Fitting a minibinder to the helices of an M35 peptidase

An isoleucine lies in the middle of a helical patch on our target, an M35 family metallo-endopeptidase from Burkholderiaceae. Across it rests the sheet of an 82-residue minibinder. All structures and outcomes here are computed, and none was measured in an experiment.

Target sequence: MQLRDEGADLVKERLNRLAEWAPEERRRVWTWFGVSDHEIRHTLITGLTATLGVMRSLGPGNFLRADPVLDRSLGCLPTNKNVGTVAHVCGPDTETHTISIHEEFCTIRDRSRAATSKLSTIIHECTHFKDTFGASDPKYGITRFLPEWGQCNPEMAIKNADSISAYVIWLD

Starting binder: MRRSFTETLNDGATVEVEITPAEDDELVFVMVLATRRDDDGERVRVAIADIEKAGLSPAELAERVEATAERFARELIEELAR

Predicted starting complex, target first:
Amino acid sequence: MQLRDEGADLVKERLNRLAEWAPEERRRVWTWFGVSDHEIRHTLITGLTATLGVMRSLGPGNFLRADPVLDRSLGCLPTNKNVGTVAHVCGPDTETHTISIHEEFCTIRDRSRAATSKLSTIIHECTHFKDTFGASDPKYGITRFLPEWGQCNPEMAIKNADSISAYVIWLD
Amino acid sequence: MRRSFTETLNDGATVEVEITPAEDDELVFVMVLATRRDDDGERVRVAIADIEKAGLSPAELAERVEATAERFARELIEELAR
């Protein structure tokens, strides 16, 4: 619950910065997404507002152990676990917003403003829901090299859950 | 100027409304963010408009911004009331 609230606060602060649209925020948007026009500003505001709403509605009952039977009940095919997978969601599940937790989730740090953590994972998973961004995962990993990938791939960066979550959490 | 207020609905739920005007050289940007709080959590909605400065006096621009913010606030409160 505390990480959910901390993540929601970061999303809310980012919404305020997007609304102000000062030069430093325009530069941050360009850094992560390779564009900084009003179209991406509106996309980010709309998607992050929806993400904020989902995050603030989450309780302990929304976090369940990953289970192929659960995936089917939510309307998705069972997820084959990749190495390093810590959580996943069923994007079409806009009714329960269930977050499926893998054992590896317990092994990652709670918080970071510069790398993958439990905090960034919660934000990341919430961007996958069809009623937020409907994001996918064309590029995994919150690193200092992710901005360069986004600048070279702007059409994919705005659809990339790690790029969106990094944009929110980065303390730069 | 940013401002906020809270509306209480007939069923006792509350809607907090935040109005955030901002601007650059070409536009005034109006964002209205509304949050309904009830027993089961929060529902959040946003309305956004760009208002072009070209062709408007400062007084006309201010009137347009305020009218837009008031319309958005009313619309979002009505939406969240359902």
């Amino acid at each position: 619950m505390q990480l959910r609230d901390e993540g929601a606060d970061l999303v809310k602060e980012r919404l305020n910065r997007l609304a102000e649209w000062a030069p430093e925020e325009r530069r941050r948007v360009w850094t992560w997404f390779g564009v900084s026009d009003h179209e991406i500003r509106h996309t980010l505001i709309t998607g992050l507002t929806a993400t904020l709403g989902v995050m603030r509605s989450l309780g302990p009952g929304n976090f369940l152990r990953a289970d192929p039977v659960l995936d089917r009940s939510l309307g998705c095919l069972p997820t084959n676990k990749n190495v390093g997978t810590v959580a996943h969601v069923c994007g079409p599940d806009t009714e329960t917003h269930t977050i499926s937790i893998h054992e590896e989730f317990c092994t990652i740090r709670d918080r970071s403003r510069a790398a993958t953590s439990k905090l960034s994972t919660i934000i990341h998973e919430c961007t996958h829901f069809k009623d937020t961004f409907g994001a996918s995962d064309p590029k995994y990993g919150i690193t200092r090299f992710l901005p360069e990938w986004g600048q070279c791939n702007p059409e994919m960066a705005i659809k990339n859950a790690d790029s969106i979550s990094a944009y929110v959490i980065w303390l730069d | 100027m940013r401002r906020s207020f809270t509306e209480t609905l007939n069923d006792g739920a509350t809607v907090e409304v935040e109005i955030t005007p901002a601007e650059d050289d070409e536009l005034v940007f109006v964002m209205v963010l509304a949050t309904r709080r009830d027993d089961d959590g929060e529902r959040v909605r946003v309305a956004i408009a760009d208002i072009e400065k070209a062709g408007l006096s400062p007084a006309e621009l201010a009137e347009r911004v305020e009218a837009t913010a008031e319309r958005f606030a009313r619309e979002l409160i009505e939406e969240l009331a359902r």

That isoleucine is target Ile45, and the surrounding site includes Ala19, His42 and Thr49, along with the charged Lys12 and Arg56. Each mutant is made from and compared with the incumbent, the best design so far. Its substitutions carry forward only if it brings a predicted gain.

Q: Binder Phe29 rests against target Arg41, His42 and Ile45. What does F29N do?

A: It causes a large predicted loss, with no reliable bound pose. A small polar amide probably cannot cover the surface that the ring did.

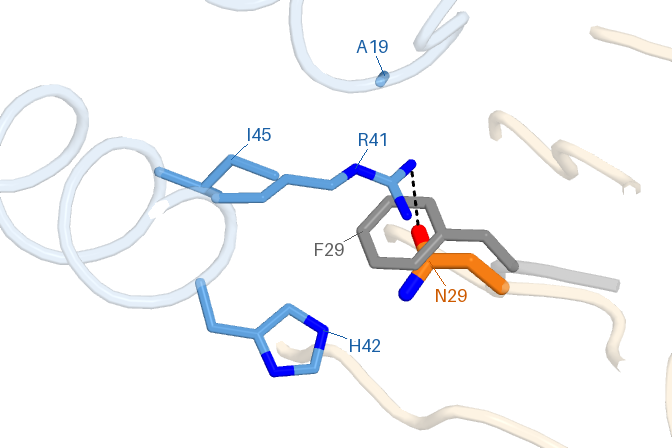
F29N, with the old side chain in gray, the new one in orange, and target Ala19, Arg41, His42 and Ile45 in blue. The close-ups each come from a single predicted structure, whose polar contacts are dashed; the description keeps to bonds found in a majority of the models.

Q: What about M31F, where the binder's methionine touches target Ala19 and Ile45?

A: The predicted loss is large, and the mutant cannot be placed with confidence. Both side chains are hydrophobic, so the rigid ring may simply not fit where flexible methionine does.

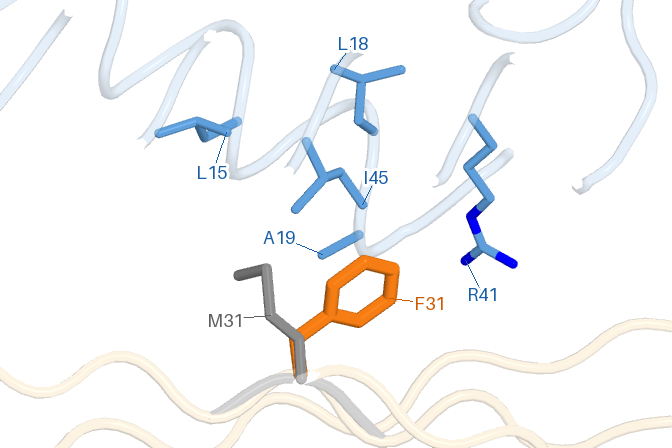
M31F beside target Leu15, Ala19 and Ile45.

Q: Binder Leu27 meets target His38, while Pro58, in the binder's helix, has no steady partner. How do L27I and P58A fare?

A: The prediction is essentially unchanged, so the incumbent stays. Ile27 still meets His38 and Ala58 gains no lasting contact, suggesting that the target sees much the same surface.

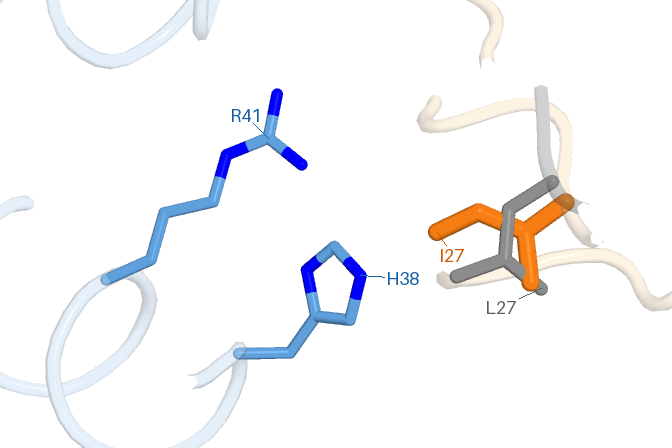
L27I near target His38 and Arg41.

Q: What happens when M31R changes the binder methionine lying against target Ala19 and Ile45?

A: A large predicted loss follows, without a dependable pose. Burying a charge against nonpolar side chains is the likely cost.

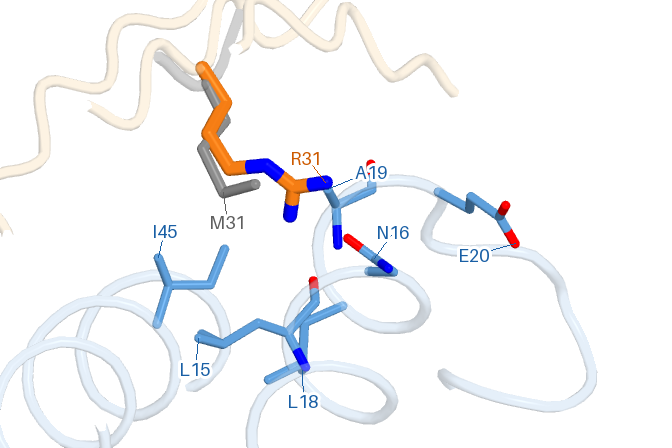
M31R with target Leu15, Ala19, Glu20 and Ile45.

Q: Binder Glu18 forms a salt bridge with target Lys12, and binder Ile48 leans on target His42. What comes of E18R with I48S?

A: Together they give a large predicted loss and no convincing complex. Arginine may repel Lys12, and serine offers less packing surface, but the effects cannot be separated.

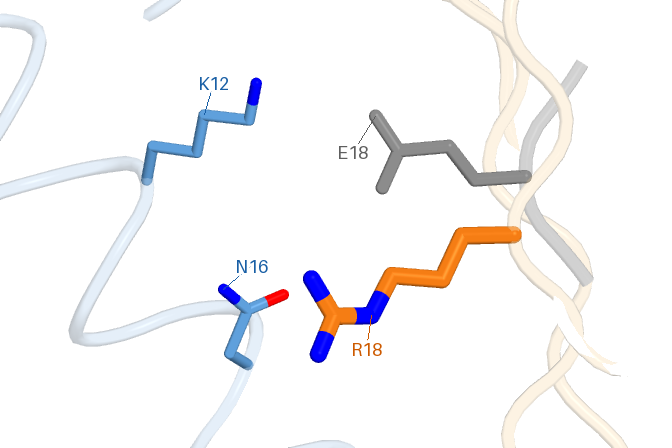
E18R near target Lys12 and Asn16.

Q: Binder Phe29 covers target Arg41, His42 and Ile45, and binder Val46 touches target Ile45 and Thr49. How does F29E plus V46L compare?

A: This is a predicted loss, though milder than the earlier ones. The pose is uncertain. Glutamate probably suits Ile45 poorly, but the contacts do not explain the smaller setback.

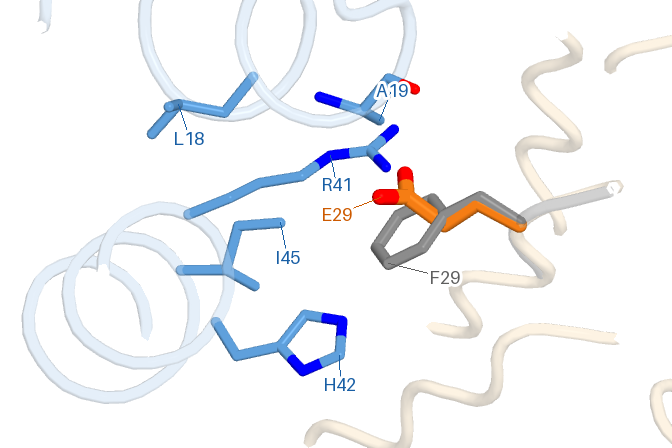
F29E among target Arg41, His42 and Ile45.

Q: What about V44E with I48S, given that binder Val44 sits on target Thr49 and Gly53, and binder Ile48 on target His42?

A: The mutant shows a large predicted loss and finds no settled position. Both substitutions make a hydrophobic contact residue polar, and either could be responsible.

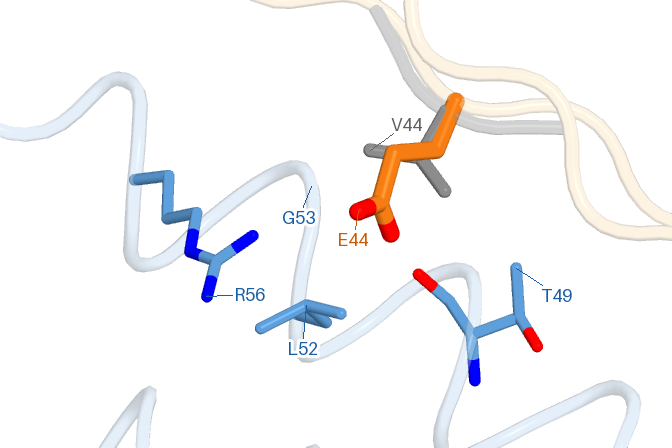
V44E beside target Thr49, Leu52, Gly53 and Arg56.

Q: Binder Ala22 touches target Glu20, while binder Leu33 lies against target Lys12 and Thr49. What do A22K and L33W do?

A: They bring a large predicted loss, leaving no trustworthy pose. Lysine might in principle pair with Glu20, but one or both larger side chains may crowd the interface.

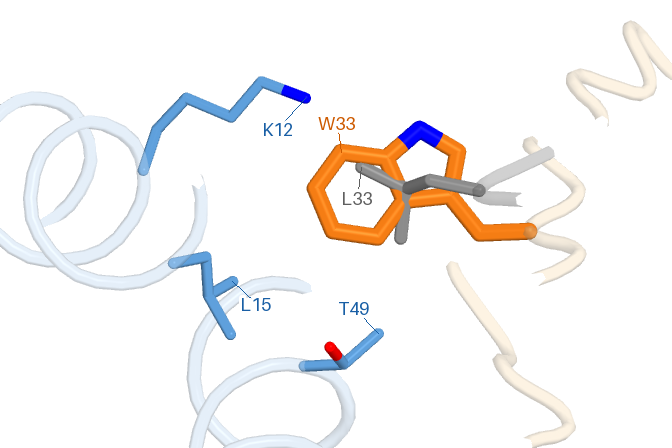
L33W with target Lys12, Leu15 and Thr49.

Q: Binder Arg2 only grazes target Asn16 and Glu20. What if R2K accompanies L33G, at the leucine contacting target Lys12 and Thr49?

A: The result is a large predicted loss, with the binder's placement unresolved. Glycine is the likelier cause, since it removes a side chain and tends to weaken strands, although it is not tested alone.

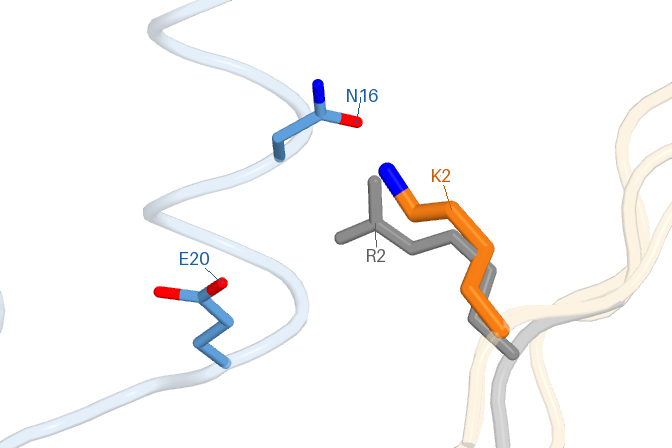
R2K near target Asn16 and Glu20.

Q: Binder Ile48 packs against target His42. How does I48F fare?

A: It earns a predicted gain and becomes the incumbent. Phe48 keeps His42 and also reaches target Ile45, so the broader ring probably covers more of the central patch.

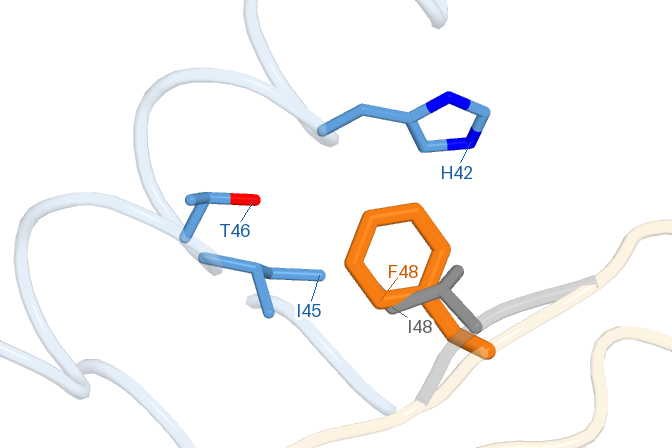
I48F beside target His42, Ile45 and Thr46.

Q: Binder Phe29 now touches target Ala19, Arg41 and Ile45, while binder Glu42 packs and forms a salt bridge with target Arg56. What follows from F29V and E42Y?

A: There is a large predicted loss, and no clear pose emerges. Valine has less reach than phenylalanine and tyrosine lacks glutamate's charge, so either may contribute.

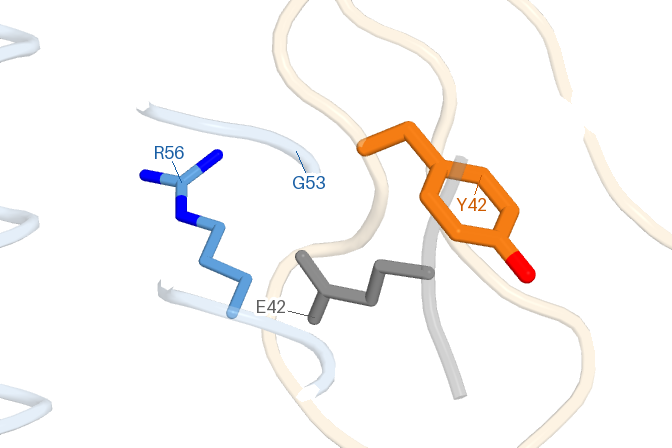
E42Y near target Gly53 and Arg56.

Q: What does F48T do to the binder, whose ring here rests on target His42 and Ile45?

A: It produces a large predicted loss, with no reliable placement. Threonine is branched like the original isoleucine but smaller and polar, which suggests that this position needs hydrophobic bulk.

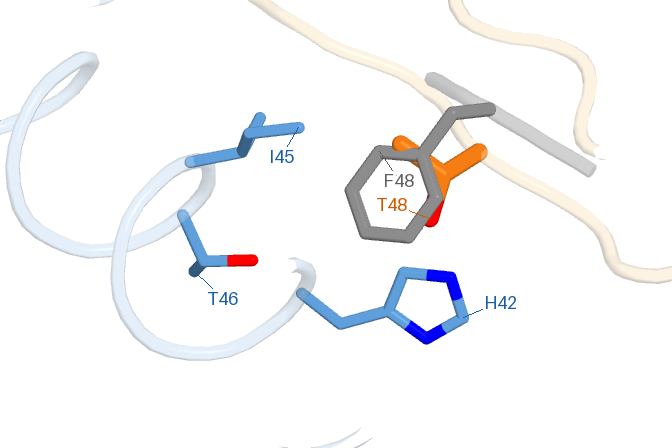
F48T with target His42, Ile45 and Thr46.

Q: Binder Phe29 and Met31 share target Ala19 and Ile45, and Phe29 also meets target Arg41. What about F29W with M31A?

A: The pair suffers a large predicted loss, and its bound arrangement is unclear. A bigger ring apparently cannot make up for a shortened neighbor, and may itself fit badly.

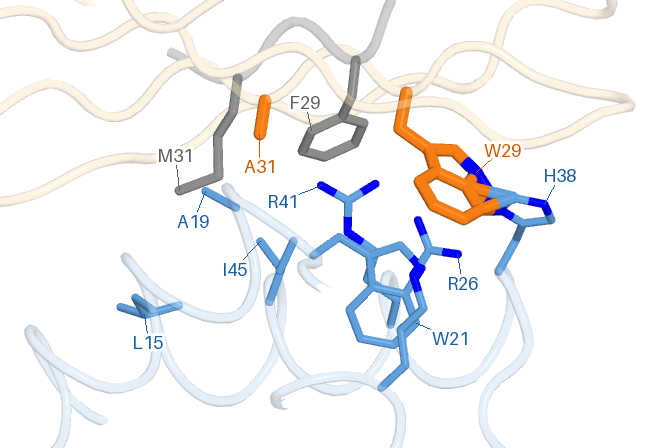
F29W and M31A among target Ala19, Trp21, Arg41 and Ile45.

Q: In the incumbent, Leu27 just brushes target His38, and Thr35 just brushes target Arg56. How do L27N and T35I compare?

A: A large predicted loss results, without a credible pose. Such light contacts do not explain it, though an effect on the binder's own strand is possible.

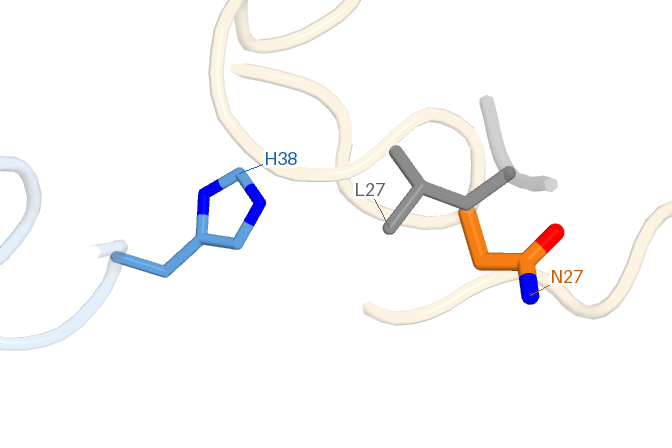
L27N near target His38.

Q: Binder Leu27 skims target His38, and binder Glu42 lies against target Arg56 in a salt bridge. What do L27F and E42D do?

A: They deliver a predicted gain, and both join Phe48 in the incumbent. Phe27 packs against His38, while Asp42 keeps both Arg56 interactions and adds a backbone hydrogen bond with target Ser57. Elsewhere, binder Asp24 forms a salt bridge with target Arg26, and binder Phe29 trades target Ile45 for Trp21 and His38. The larger ring, the shorter acid or both may improve the fit.

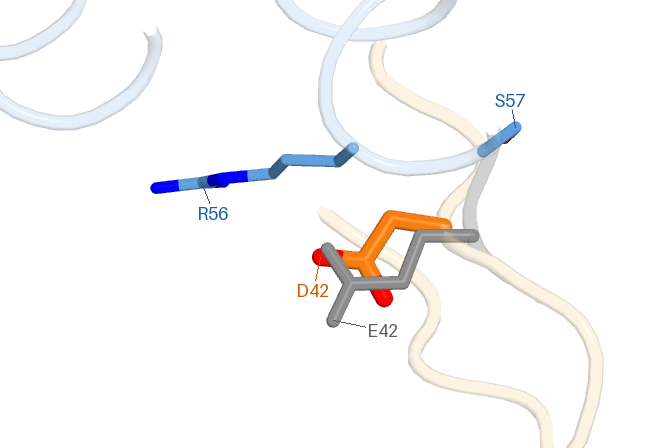
E42D beside target Arg56 and Ser57.

Q: Binder Glu7 has no lasting target contact, and binder Ala22 touches target Glu20. What comes of E7R with A22S?

A: A predicted gain makes this mutant the incumbent. Ser22 stays against Glu20 and hydrogen bonds to target Arg41 and the backbone of target Ala19, while Arg7 has no steady partner. Binder Phe29 shifts from target Trp21 and His38 back to His42 and Ile45, and the binder's Asp24 salt bridge disappears. The small hydroxyl is a plausible source of the gain, but a contribution from E7R cannot be excluded.

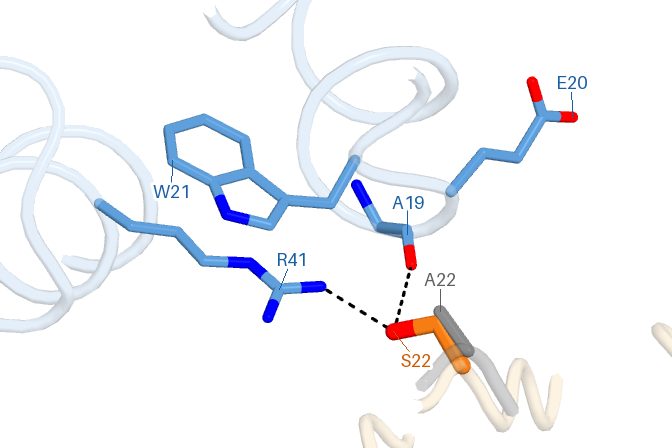
A22S with target Ala19, Glu20, Trp21 and Arg41.

This mutant is the best design overall. It carries E7R, A22S, L27F, E42D and I48F, and shows a large predicted gain over the start, with a confidently modelled interface.

Final binder: MRRSFTRTLNDGATVEVEITPSEDDEFVFVMVLATRRDDDGDRVRVAFADIEKAGLSPAELAERVEATAERFARELIEELAR

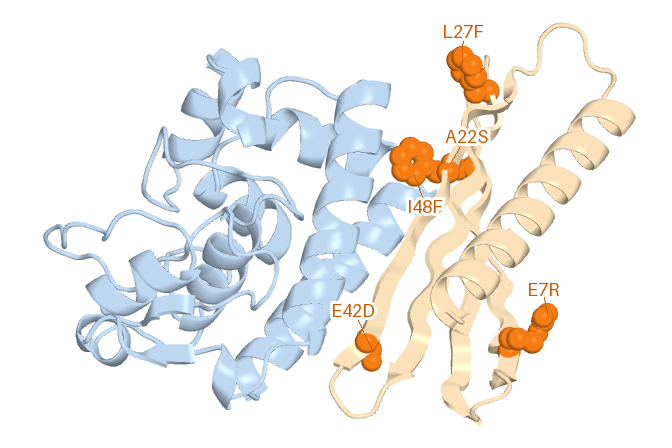
The final complex, with the target in pale blue, the binder in pale orange and side chains that differ from the start as orange spheres.

The predictions favor a hydrophobic sheet face centered on target Ile45, carried by binder Phe29, Met31, Val46 and Phe48. Of the residues tried, phenylalanine does best at 29 and 48, and flexible methionine at 31. Binder Leu33 and Val44 extend this face over target Thr49, although they and Val46 are only ever changed alongside another position.

Around that center, the favored design is polar. Acids at binder positions 18 and 42 pair with target Lys12 and Arg56, binder Ser22 hydrogen bonds to target Ala19 and Arg41, and the untested binder Asp50 does so to target His42. The support for Ser22, Phe27 and Asp42 comes from paired substitutions, and Phe27 is not among the final contacts.

The predictions argue against small polar or charged side chains in the hydrophobic face, and against mutants that give up either salt-bridging acid. They also caution against adding bulk indiscriminately: the same phenylalanine brings a predicted gain at binder position 48 and a large predicted loss at 31.